The starting design was a 65-residue minibinder that rested two helices against the HTH-type transcriptional repressor YtrA from Bacilli. All structures and binding outcomes described here were computed, and none was measured in an assay.

Target sequence: MFIKIEPGLDLPIYSQLVNQLVDAVARKKLTGGDTLPSVRSLAADLGMNMHTVNKAYHELEKKGIIRIVPKSGAIINDLTQLEISEIQLERISLEIRPLLTEAIVLGMEPADIINLTSAIISDIKGG

Starting binder sequence: PNLKEMTIEELRDFKDYLFDVLEELQAIMQDPSASKERRKRAKKRYDESMDLVDDIHEVIHEKKQ

Folding the sequences together gives this model.
């Protein structure tokens, strides 16, 4: 599992870790029942503070993607047969909305926004 | 606080607070302008807060069984 942290990005390091782990699950590089390393082991591997890794695992747990196993790390939940919850859908909607409004202000037509989204989804599924 | 009396949602909120505290303590530990005693005290509190995060994980795990 390759994690690429870019300290110069305008995105917190723990958020980069969360995003890359979610991406790995979406691309089937991690599947339900797979284990994530202990916080200590992953922090050492990535040169990160343990509390940063803990925060990333906490966010993944809040999203329903993992369950934390004390002192052992975490386990990827079985997501293949669960429908998205109303709470999860609302959270995703709130996170997407500012990006869509910015895209509209910057002059993207609805069809261009849909095409961009489709291309991103195609890359995740194909790549 | 008695962790076992807290709901899972309250425990998660408490973890959010602790992560903010841990970030602040790390900044003090790494601040060359802070006194040796201040950095040492911050380290002790950092370790205690990390232990508390571990305790919270254990309690959440027990409540889900």
């Amino acid at each position: 599992m390759f994690i690429k942290i870019e300290p110069g990005l305008d995105l917190p390091i723990y958020s980069q870790l969360v995003n890359q782990l979610v991406d790995a699950v979406a691309r089937k590089k991690l599947t339900g029942g797979d284990t994530l390393p202990s916080v200590r082991s992953l922090a050492a591997d990535l040169g990160m503070n343990m509390h940063t890794v803990n925060k990333a695992y906490h966010e993944l747990e809040k999203k329903g993607i993992i369950r934390i196993v004390p002192k052992s790390g975490a386990i990827i939940n079985d997501l293949t047969q669960l429908e998205i919850s109303e709470i999860q859908l609302e959270r995703i909607s709130l996170e997407i909305r500012p990006l869509l409004t910015e895209a509209i202000v910057l002059g993207m037509e609805p069809a261009d926004i849909i095409n961009l989204t489709s291309a991103i989804i195609s890359d995740i599924k194909g790549g | 606080p008695n962790l076992k009396e807290m709901t899972i949602e309250e425990l998660r909120d408490f973890k959010d607070y602790l992560f903010d505290v841990l970030e602040e303590l790390q900044a003090i530990m790494q601040d060359p302008s802070a006194s040796k005693e201040r950095r040492k005290r911050a380290k002790k509190r950092y370790d205690e807060s990390m232990d508390l995060v571990d305790d919270i994980h254990e309690v959440i795990h027990e409540k889900k069984q």

On the binder's first helix, R12, K15 and D16 surrounded target H58 and formed salt bridges with target E61 or K62, while F19 lay across target N54, K55 and H58. Binder L22, E23, Q26, Y46 and M50, drawn from both helices, gathered around target H51. Further along the second helix, H57, E58 and H61 met target I68 or P70, and K64 paired with target E61.

The first candidate, H57->F, made predicted binding weaker. The binder's histidine had rested against target I68, and with phenylalanine the complex could not be placed reliably. A hydrophobic neighbour was apparently not enough to make a larger, nonpolar ring suitable.

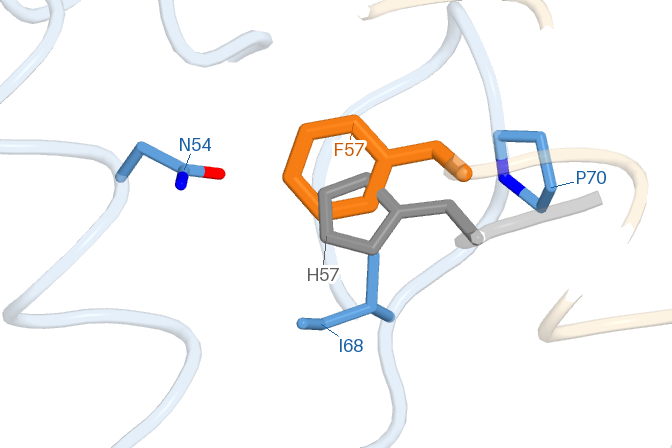
H57->F beside target N54, I68 and P70, with the old side chain in gray, the new one in orange and target residues in blue. Only one of the repeated predictions is pictured each time, with dashes for its possible hydrogen bonds; some don't hold up in repeat predictions, and the text doesn't count them.

With D16->Q/H57->Y, the modelled affinity fell. Binder D16 had offered a hydrogen bond to target H58 and a salt bridge to K62, though it lay near the like charge of E59. Glutamine removed the charge as tyrosine enlarged the ring beside target I68, but no dependable pose emerged, and neither mutation could be blamed alone.

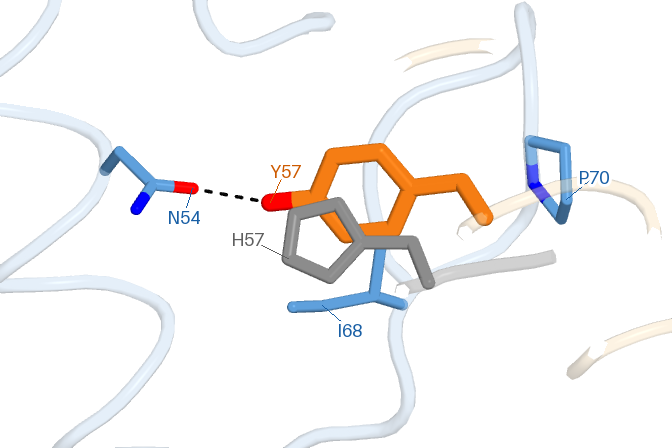
H57->Y with target N54, I68 and P70.

Introducing R12->Y/H61->F greatly increased the predicted affinity. Binder Y12 gave up arginine's salt bridge and lay against target H58, E61 and K62, while F61 reached target V69 as well as P70. Binder K15 also lost its salt bridge, and D16 its packing against target H58. Broader aromatic contact plausibly outweighed these losses, although the two contributions were not separated. This candidate became the running best.

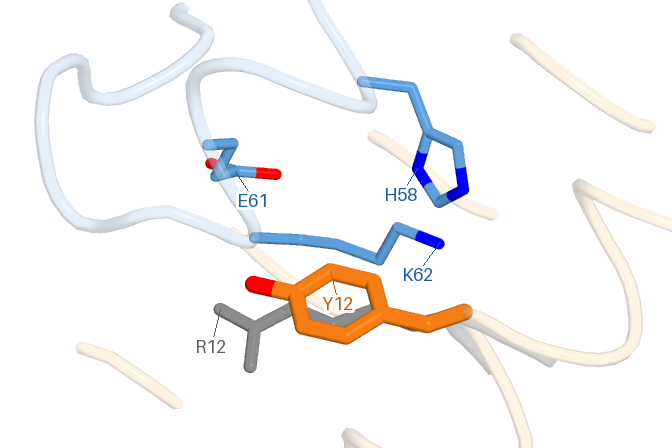
R12->Y with target H58, E61 and K62.

When H57->T was made in that design, computed binding went down sharply. Histidine had contacted target I68, whereas the threonine variant had no trustworthy pose from which to read a cause. H57 was retained.

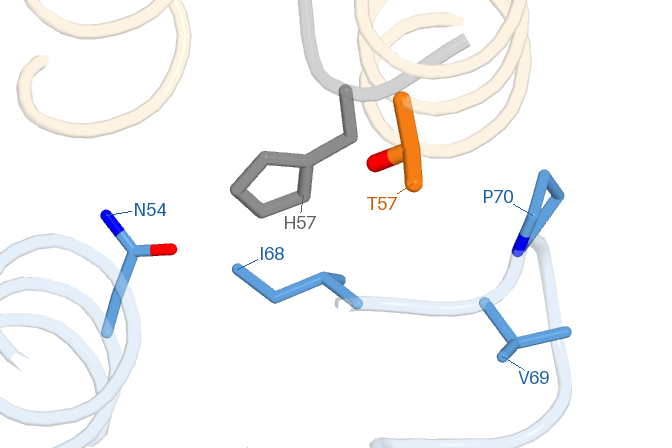
H57->T with target N54, I68, V69 and P70.

After K15->L, the binder showed a predicted gain in affinity over the running best. Leucine preserved the first helix's contact with target H58 but lacked lysine's hydrogen bond to it. With the lysine's salt bridge already gone, a nonpolar, helix-favoring side chain may have served better in this setting. L15 was carried forward.

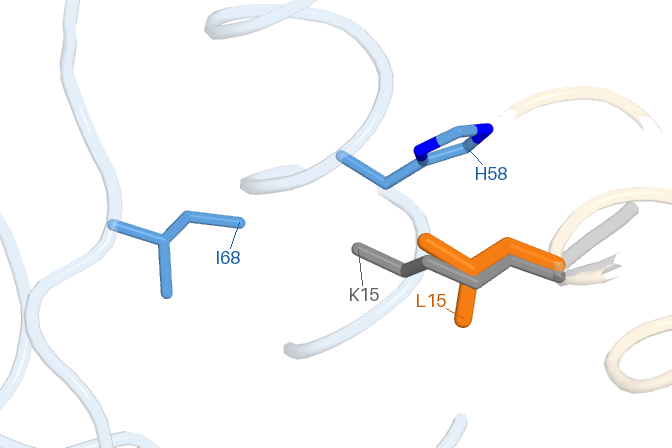
K15->L with target H58 and I68.

S33->G/E48->M made essentially no difference to predicted binding. Binder position 33 lay in the loop and position 48 in the second helix, and neither contacted the target consistently before or after mutation. The pair was not adopted.

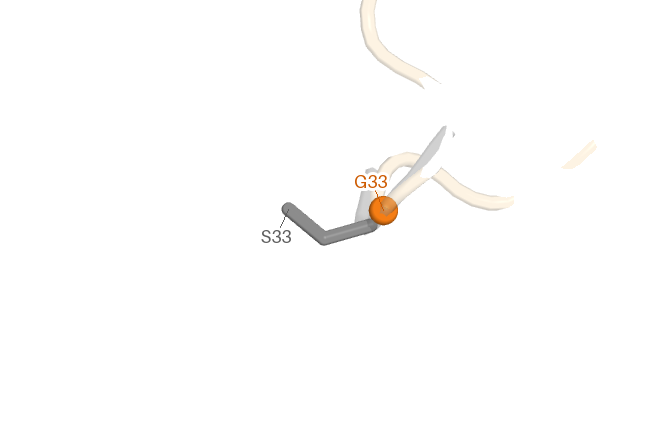
S33->G, with no target residue near enough to be drawn.

With Q26->I/M50->N, the computed affinity fell steeply. In the running best, binder Q26 leaned on target H51, and binder M50 on target M50 and H51. The variant could not be positioned with confidence. Replacing methionine with a short polar side chain may have removed useful nonpolar contact, but the branched isoleucine could also have been responsible.

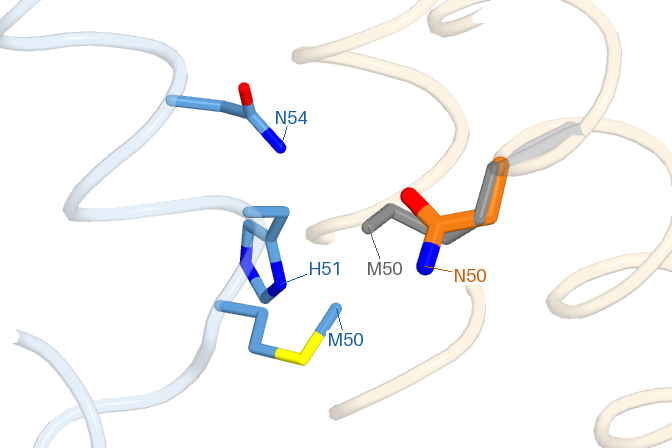
M50->N, overlaid on the earlier design's pose, with target M50, H51 and N54.

Introducing Q26->H increased the binder's predicted affinity. Where glutamine had touched only target H51, histidine lay against both H51 and the loop residue N49, to which it also made a hydrogen bond. A flat ring seemed well suited to spanning the two, and H26 joined the running best.

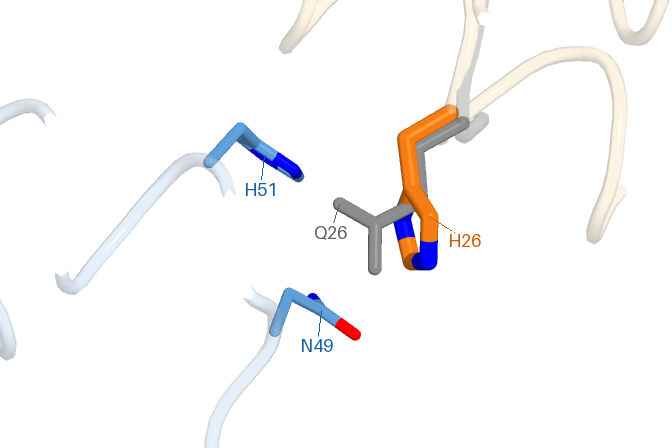
Q26->H with target N49 and H51.

When E23->L/V53->Q was made, modelled binding dropped markedly. Binder E23 had formed a hydrogen bond with target H51, which a leucine side chain cannot do, and V53 on the second helix had only grazed target N54. Loss of that bond was a plausible cause, but without a reliable pose it could not be distinguished from an effect of the longer, polar glutamine.

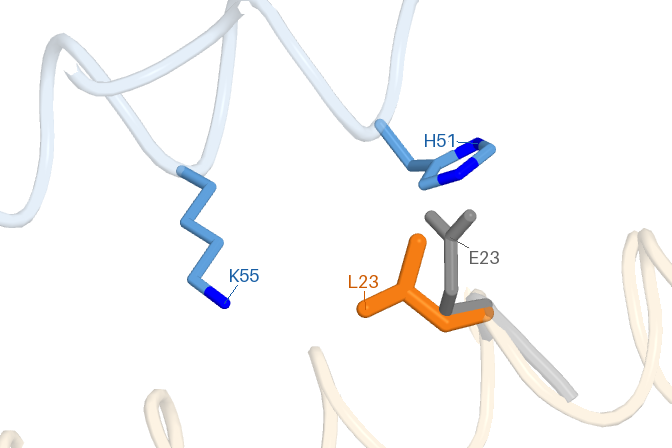
E23->L, overlaid on the earlier design's pose, with target H51 and K55.

After H26->Y, predicted affinity was about level with the running best. Tyrosine still lay against target N49 and H51 but made no hydrogen bond to N49, suggesting that coverage by a ring mattered more than that bond. H26 stayed in place.

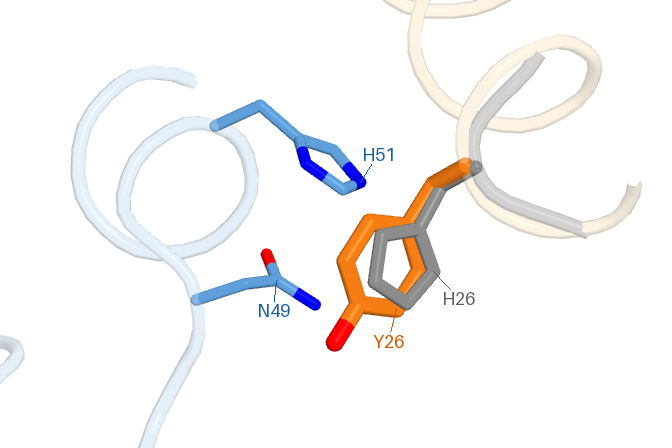
H26->Y with target N49 and H51.

H26->Q/M50->L made computed binding weaker. Glutamine kept a hydrogen bond to target N49 but packed only against H51, and leucine kept target H51 while losing target M50. Each position thus covered less of the target. Because glutamine had already fared worse than histidine at position 26, any cost of the leucine remained uncertain.

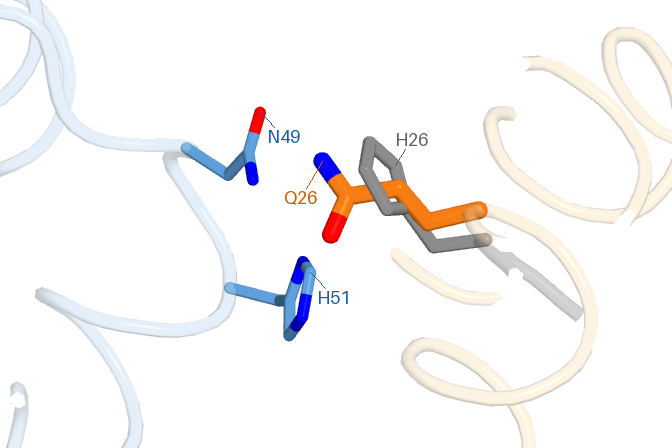
H26->Q with target N49 and H51.

With F61->R, the predicted affinity fell substantially. Phenylalanine had sat against target V69 and P70, whereas arginine merely brushed these and I68. Binder K64 also lost its salt bridge to target E61, and new contacts from binder D54 to target K71 and binder H57 to target P70 did not compensate. This nonpolar patch appeared to prefer a hydrophobic ring to a flexible, charged chain.

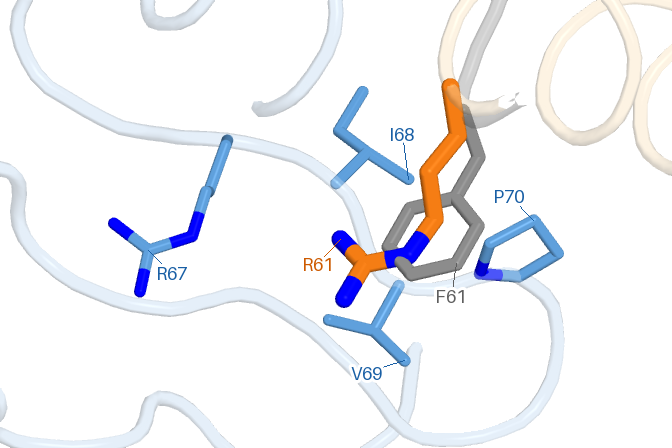
F61->R with target R67, I68, V69 and P70.

Introducing Y12->F greatly decreased the modelled affinity. Tyrosine had covered target H58, E61 and K62, and removing just its hydroxyl left no convincing pose. That polar group may have suited the charged surroundings, although no hydrogen bond from it had been identified and the contacts did not explain so large a loss.

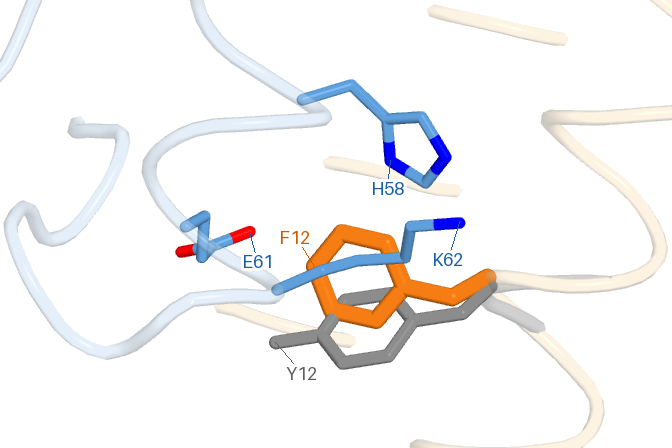
Y12->F, overlaid on the earlier design's pose, with target H58, E61 and K62.

When F19->G was made, predicted binding declined steeply. The ring had spanned target N54, K55 and H58, while glycine made no lasting contact and may also have loosened the binder's first helix. A new backbone hydrogen bond between binder Y12 and target H58 did not offset the loss.

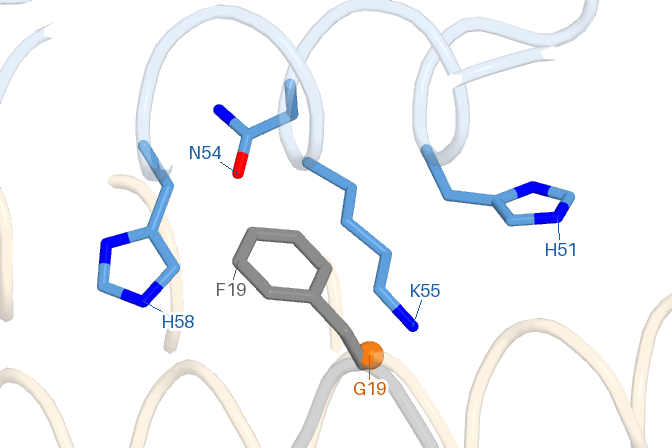
F19->G with target H51, N54, K55 and H58.

After L15->K/H57->T, the binder showed a computed gain in affinity over the running best. Lysine, like leucine, rested on target H58, and threonine contacted target P70 in addition to I68. Both were kept. The added contact may have helped, but it was an incomplete explanation, since lysine had earlier trailed leucine and H57->T had caused a large predicted loss. That earlier threonine candidate differed from this one only in having Q26 instead of H26, suggesting that the effect of threonine depended on the rest of the interface.

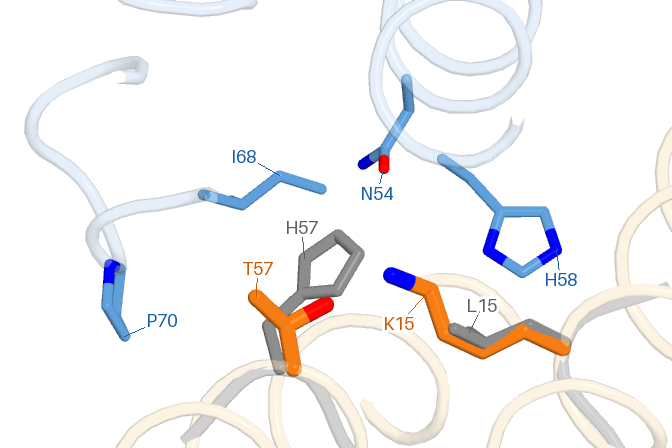
L15->K/H57->T with target N54, H58, I68 and P70.

F19->S/D20->N made predicted binding much weaker. Serine reduced phenylalanine's broad contact to a glancing one with target K55, which binder position 20 only skimmed as either residue. Binder E23 lost its hydrogen bond to target H51, while Y12 gained a backbone hydrogen bond with target H58. Removal of the ring was the likelier cause, given the glycine result, although D20->N was not tested alone.

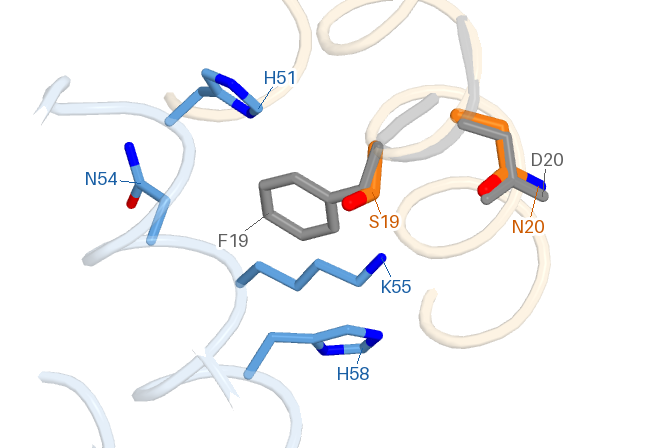
F19->S/D20->N with target H51, N54, K55 and H58.

The best design overall carried R12->Y/Q26->H/H57->T/H61->F, with position 15 restored to lysine. It was predicted to bind far better than the starting design, and its interface was modelled with confidence.

Final binder sequence: PNLKEMTIEELYDFKDYLFDVLEELHAIMQDPSASKERRKRAKKRYDESMDLVDDITEVIFEKKQ

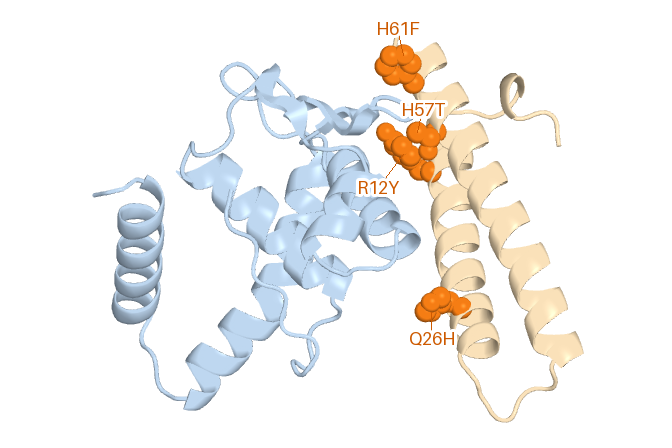
The whole final complex, with the target in pale blue, the binder in pale orange and side chains that differ from the start as orange spheres.

Taken together, the predictions favored a binder that laid rings along this face of YtrA: tyrosine at position 12 against target H58, E61 and K62, phenylalanine at 19 across target N54, K55 and H58, and phenylalanine at 61 on target V69 and P70. At binder position 26, histidine and tyrosine served about equally against target N49 and H51, and the final design lacked the hydrogen bond to N49. Threonine at 57, beside target I68 and P70, was favored only in the design that also held H26 and K15, while both lysine and leucine at 15 could contact target H58.

Around these positions, the favored design retained binder E23 and Y46 as hydrogen-bond partners for target H51, binder M50 against target M50 and H51, and salt bridges from binder D16 and K64 to target K62 and E61, respectively, although none was tested in isolation. The predictions argued against small residues at binder position 19, arginine at 61, removal of the hydroxyl at 12 and, in the starting context, larger rings at 57.